# Nanobody variants against actin-binding Rho-activating protein

The target was actin-binding Rho-activating protein.

Target sequence: MDDAHSHVSREVLELCLVIRQIGKSQEDGRAAVEFGRLFEHYVTISNKVVGVLLRARRQGLVHFEGEMLWQGRDDHVLIMLL

Starting nanobody, numbered sequentially along the chain: QVQLVETGGGLVQPGGSLRLSCTASGFSLDSYGNYWVRQAPGKGLEWLSGIHREDGTISYARSVKGRFTISRDNAKNTLYLQMNSLQPDDTAVYFCVKIIFDRSTLSPSVYWGQGTQVTVSS

All structures were modelled, and all effects on binding were predicted from them rather than measured.

## 1. Positions 35 and 97

Lysine in place of the binder's Tyr35, with leucine in place of Val97, amounted to a predicted downgrade to binding. Both original residues lay against target Leu17, and Tyr35 also met target Arg20. The mutant could not be placed reliably, but a positive charge may suit neither neighbour. The starting design was retained.

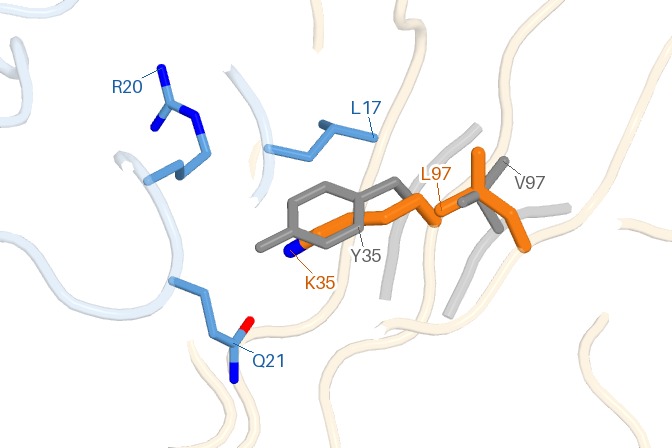
Lysine and leucine at binder positions 35 and 97 near target Leu17, Arg20 and Gln21, with old side chains gray, new ones orange and target residues blue. The close-ups each come from a single predicted structure, whose polar contacts are dashed; the text follows the consensus of the predictions, so the two can differ.

## 2. Positions 52 and 101

With glutamate in place of His52 and tyrosine in place of Phe101, predicted affinity decreased. His52, in CDR2, had hydrogen-bonded to the target backbone at Arg20 and Gln21, while Phe101, in CDR3, covered target Val18, Gln21, Ile22 and His41. No dependable arrangement emerged, although glutamate's inability to donate hydrogen bonds may have mattered.

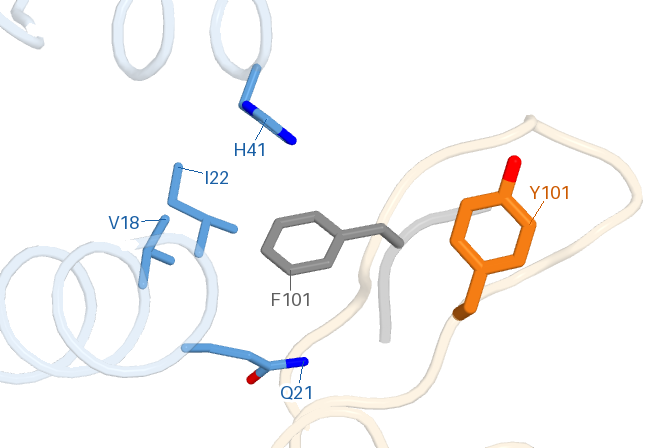
Tyrosine in place of Phe101, laid onto the earlier pose, near target Val18, Ile22 and His41.

## 3. Positions 35 and 108

Leucine in place of Tyr35 and tryptophan in place of Pro108 were predicted to impair binding. Pro108, in CDR3, had nestled among target Val18, His41 and Tyr42. An indole may have been too large there, though the mutant's binding mode remained uncertain.

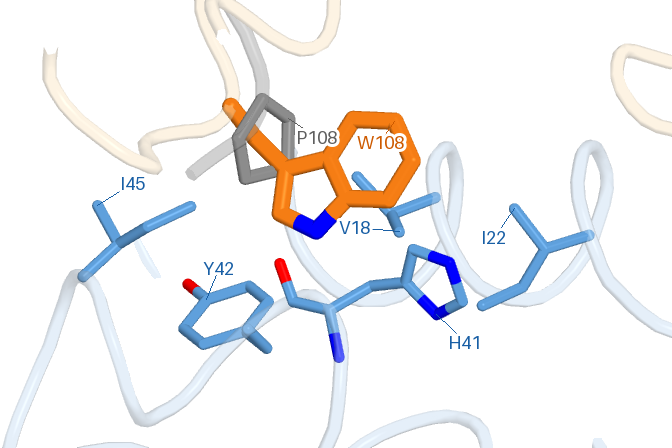
Tryptophan in place of Pro108 near target Val18, His41 and Tyr42.

## 4. Positions 35 and 106

With phenylalanine in place of Tyr35 and histidine in place of Leu106, computed affinity was higher than that of the starting design. Phe35, in CDR1, kept a nonpolar ring on target Leu17 but left Arg20. His106 retained the backbone hydrogen bond to target Val43 and added one to Tyr42. Binder Thr105 gained a bond to target Thr44, while binder Ile99 lost its bond to target Gln21. Either mutation could have helped, and both were carried forward.

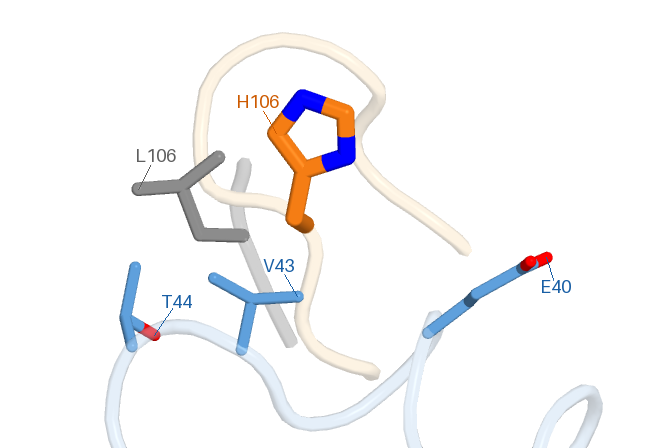
Histidine in place of Leu106 near target Val43 and Thr44.

## 5. Positions 97 and 101

Relative to the best design so far, isoleucine in place of Val97 and methionine in place of Phe101 weakened the modelled association. Ile97 still met target Leu17, but Met101 no longer reached target Val18 or Ile22. Hydrogen bonds to target Val43 and Thr44 also disappeared, suggesting a less securely seated CDR3.

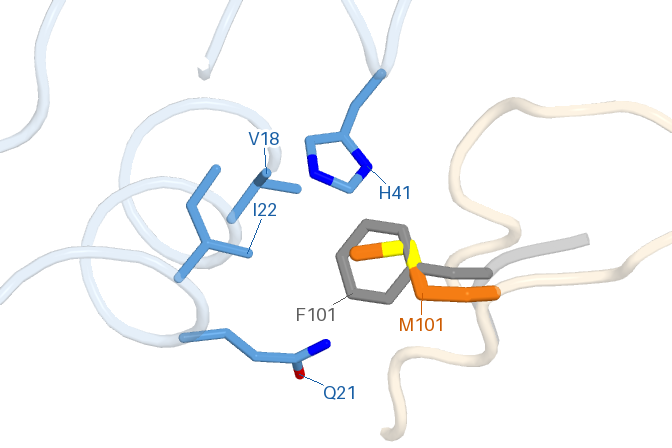
Methionine in place of Phe101 near target Val18, Gln21, Ile22 and His41.

## 6. Positions 97 and 107

For the mutant with tryptophan in place of Val97 and phenylalanine in place of Ser107, predicted binding deteriorated sharply. Val97 had rested on target Leu17, and Ser107 only grazed target His41 and Thr44. Two large rings may have crowded the interface, but no reliable structure was available to confirm this.

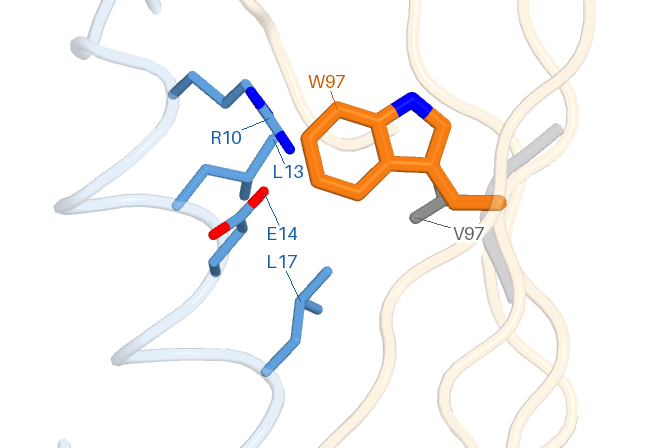
Tryptophan in place of Val97 near target Leu13, Glu14 and Leu17.

## 7. Positions 35 and 53

Methionine in place of Phe35 and proline in place of Arg53 represented a step down in predicted binding. Both new residues touched target Gln21, but the arginine's hydrogen bonds to target Arg20 and Ser25 were gone. The binder shifted, losing framework contacts with target Val8, Arg10 and Leu13, which gains elsewhere apparently did not offset.

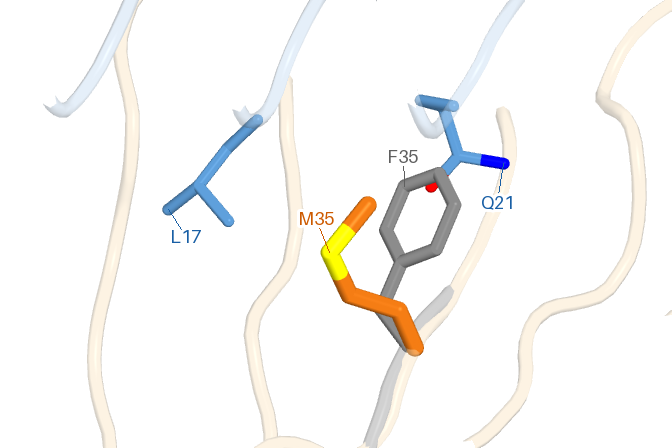
Methionine in place of Phe35 near target Leu17 and Gln21, with the old binder laid onto the new pose.

## 8. Positions 53 and 101

With lysine in place of Arg53 and arginine in place of Phe101, computed affinity fell. Lys53 found no lasting partner, and Arg101 kept only target His41, perhaps because its charge suited the nonpolar Val18 and Ile22 poorly. Backbone bonds to target Val8 and Val43 were also lost.

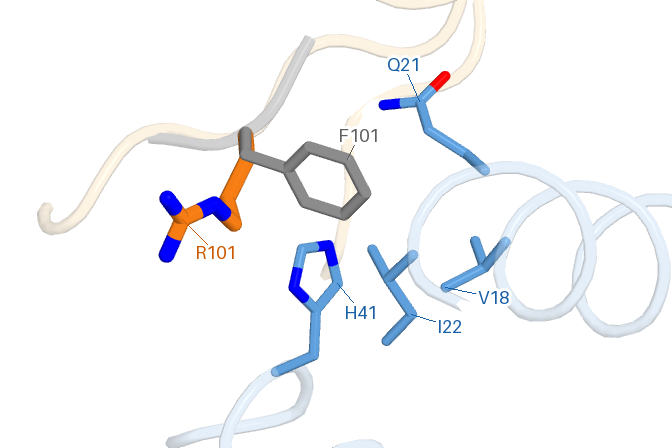
Arginine in place of Phe101 near target Val18, Ile22 and His41.

## 9. Positions 35 and 101

Arginine in place of Phe35 and tyrosine in place of Phe101 were predicted to impair binding severely. The phenylalanines had covered a surface including target Leu17, Val18 and Ile22. Burying a charge and a hydroxyl there could be costly, although the mutant's placement was unresolved.

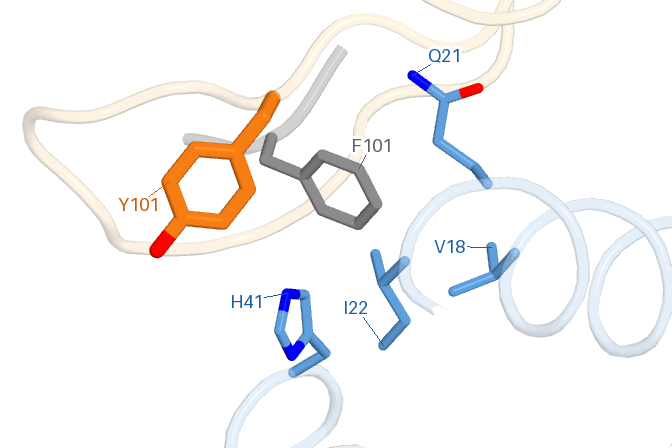
Tyrosine in place of Phe101 near target Val18, Gln21, Ile22 and His41.

## 10. Positions 33 and 107

With aspartate in place of Gly33 and lysine in place of Ser107, predicted affinity was lower than in the best design so far. Asp33 turned a glancing contact with target Gln21 into a hydrogen bond, while Lys107 stayed peripheral. Losing Val97's contact with target Leu17, and bonds to target Val43 and Thr44, may have outweighed the gains.

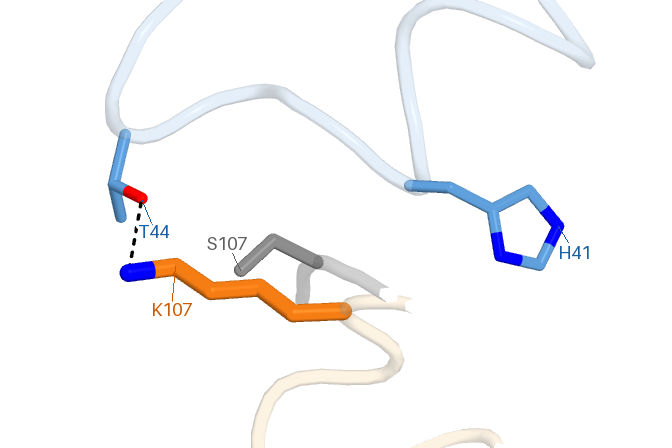
Lysine in place of Ser107 near target His41 and Thr44.

## 11. Positions 32 and 53

Relative to the best design so far, proline in place of Tyr32 and glycine in place of Arg53 strengthened the modelled association. Position 32 still only brushed target Gln21. Gly53 exchanged the arginine's bonds to target Arg20 and Ser25 for a backbone bond to Gln21. The contacts alone did not explain the gain, which may have reflected altered loop conformations. Both mutations were kept.

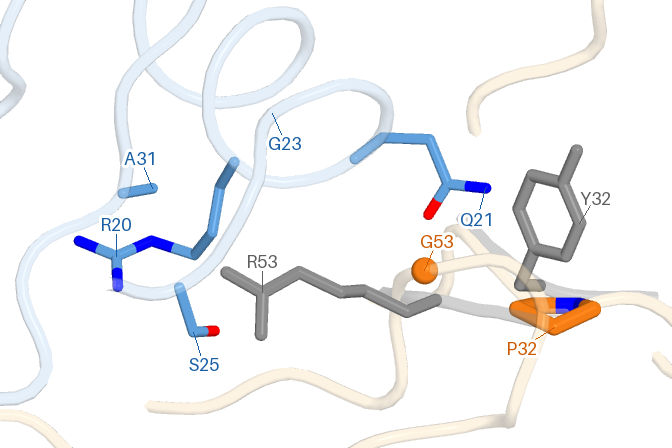
Glycine in place of Arg53 and proline in place of Tyr32 near target Arg20, Gln21 and Ser25.

## 12. Positions 52 and 99

For the mutant with proline in place of His52 and leucine in place of Ile99, predicted binding deteriorated. Leu99 added contact with target Gln21. Pro52 preserved the histidine's packing but, lacking a donor, not its hydrogen bond to target Arg20. Binder Gly33 and Gly53 also lost their bonds to target Gln21.

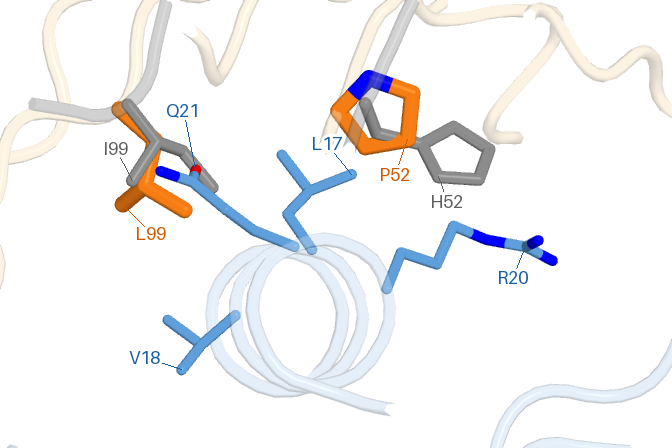
Leucine in place of Ile99 and proline in place of His52 near target Leu17, Val18, Arg20 and Gln21.

## 13. Positions 51 and 106

Asparagine in place of Ile51 and tryptophan in place of His106 amounted to a predicted downgrade. Position 51 scarcely met the target in either form. Trp106 added packing against target Thr44, but the loop lost backbone bonds to target His41 and Tyr42, a possibly unfavourable exchange.

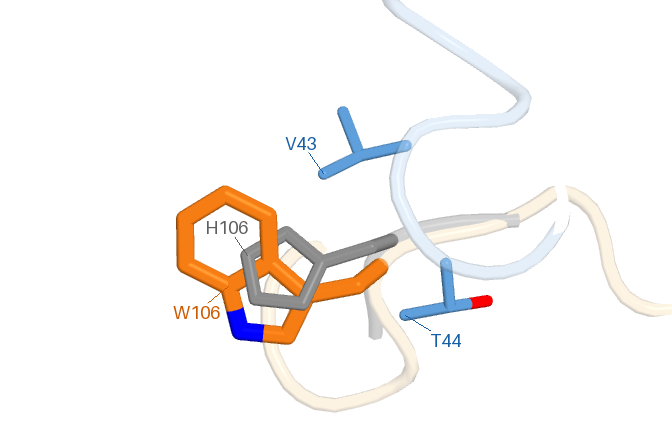
Tryptophan in place of His106 near target Val43 and Thr44.

## 14. Positions 52 and 59

With aspartate in place of both His52 and Ser59, computed affinity decreased. Neither acid formed a salt bridge with nearby target Arg20. Asp52 lost the histidine's hold on that residue, Asp59 remained marginal, and backbone bonds from the binder to target Val8 and Gln21 disappeared.

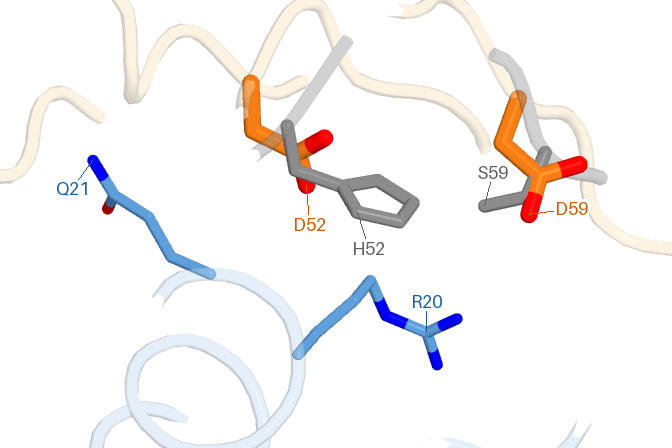
Aspartates in place of His52 and Ser59 near target Arg20 and Gln21.

## 15. Positions 99 and 106

Leucine in place of Ile99 and glycine in place of His106 were predicted to improve binding. Leu99 kept target Leu17 and Val18 and added Gln21. The backbone at 106 now bonded to target Val43 and Thr44 instead of Tyr42 and Val43, perhaps aided by glycine's flexibility. Their contributions could not be separated, and both were carried forward.

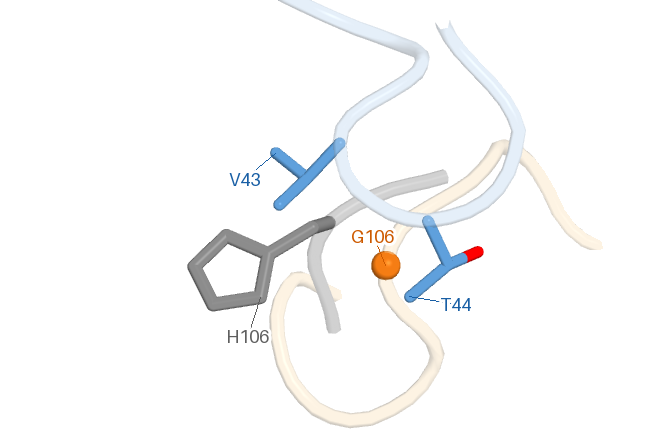
Glycine in place of His106 near target Val43 and Thr44.

## 16. Positions 97 and 108

With serine in place of Val97 and arginine in place of Pro108, predicted affinity was far lower than in the best design so far. Ser97 hardly reached target Leu17, and Arg108 kept target Tyr42 but lost Val18 and His41. Binder Gly106 lost its backbone bonds too. Polar side chains seemed poorly matched to this largely nonpolar surface.

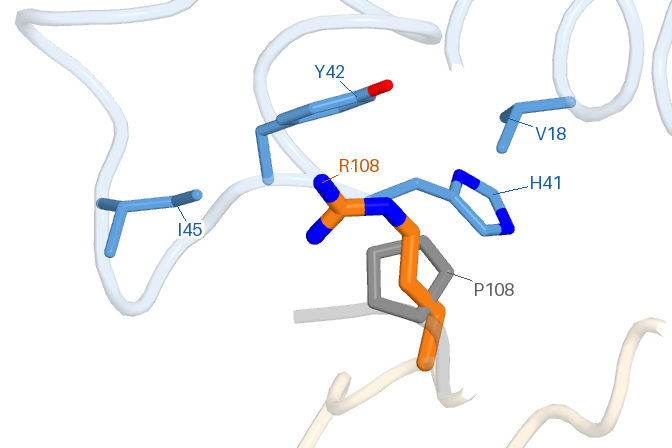
Arginine in place of Pro108 near target Val18, His41 and Tyr42.

## 17. Position 101

Relative to the best design so far, isoleucine in place of Phe101 strengthened the predicted association. Of the ring's partners, Ile101 retained only target His41, and binder Val97 and Leu99 lost their packing against target Leu17. Binder Gly106 gained a bond to target His41, and binder Leu45 reached target Ser9. These mixed changes did not readily explain the gain. The mutation was kept.

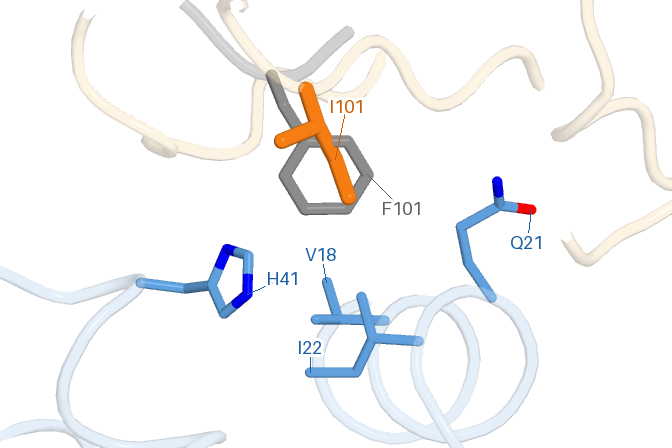
Isoleucine in place of Phe101 near target Val18, Gln21, Ile22 and His41.

## 18. Position 53

For the mutant with tyrosine in place of Gly53, predicted binding deteriorated greatly. Tyr53 kept the backbone bond to target Gln21 and added packing there, and only binder Leu45's contact with target Ser9 vanished. The contacts did not account for so large a loss, though the loop may have favoured a conformation more accessible to glycine.

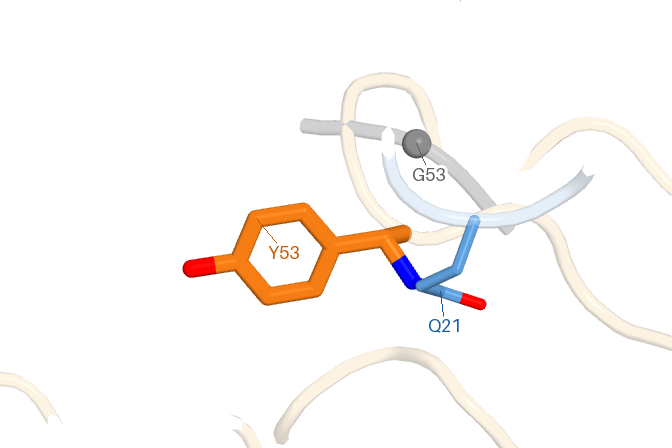
Tyrosine in place of Gly53 beside target Gln21.

## The resulting design and the target's preferences

Mutant 17 was the best overall, with far stronger predicted binding than the start, from which it differed by Pro32, Phe35, Gly53, Leu99, Ile101 and Gly106.

Final sequence: QVQLVETGGGLVQPGGSLRLSCTASGFSLDSPGNFWVRQAPGKGLEWLSGIHGEDGTISYARSVKGRFTISRDNAKNTLYLQMNSLQPDDTAVYFCVKLIIDRSTGSPSVYWGQGTQVTVSS

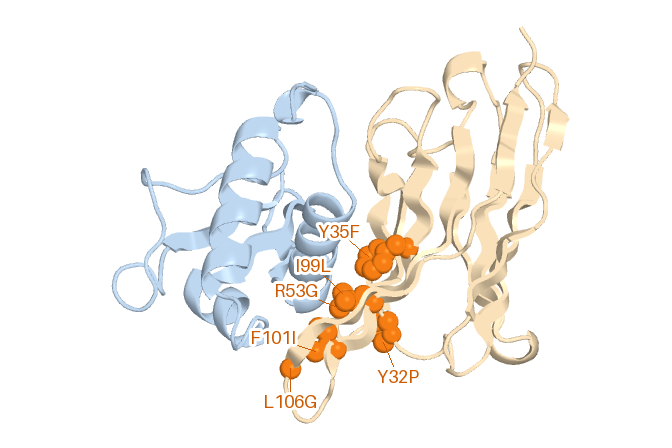
The final complex, with the target pale blue, the binder pale orange and side chains that differ from the start as orange spheres.

The predictions favoured largely nonpolar coverage of the target's helical face. Binder Phe35 lay on target Leu17, Leu99 and Pro108 on target Val18, and Ile101 on target His41. Residues that were never varied also carried the interface: Val37, Leu45, Trp47, Val110 and Trp112 lined the target from Val8 to Arg20, with Trp112 hydrogen-bonding to target Glu14.

Around target Arg20 and Gln21, the predictions favoured a hydrogen-bonding histidine at binder position 52 followed by glycine. Position 106 bonded through its backbone and appeared to need no side chain. They disfavoured mutants with charge at 35, 52, 101 or 108, or large rings at 53, 97 or 108. Only the preferences for isoleucine over phenylalanine at 101 and glycine over tyrosine at 53 were isolated; the others were inferred from paired mutations.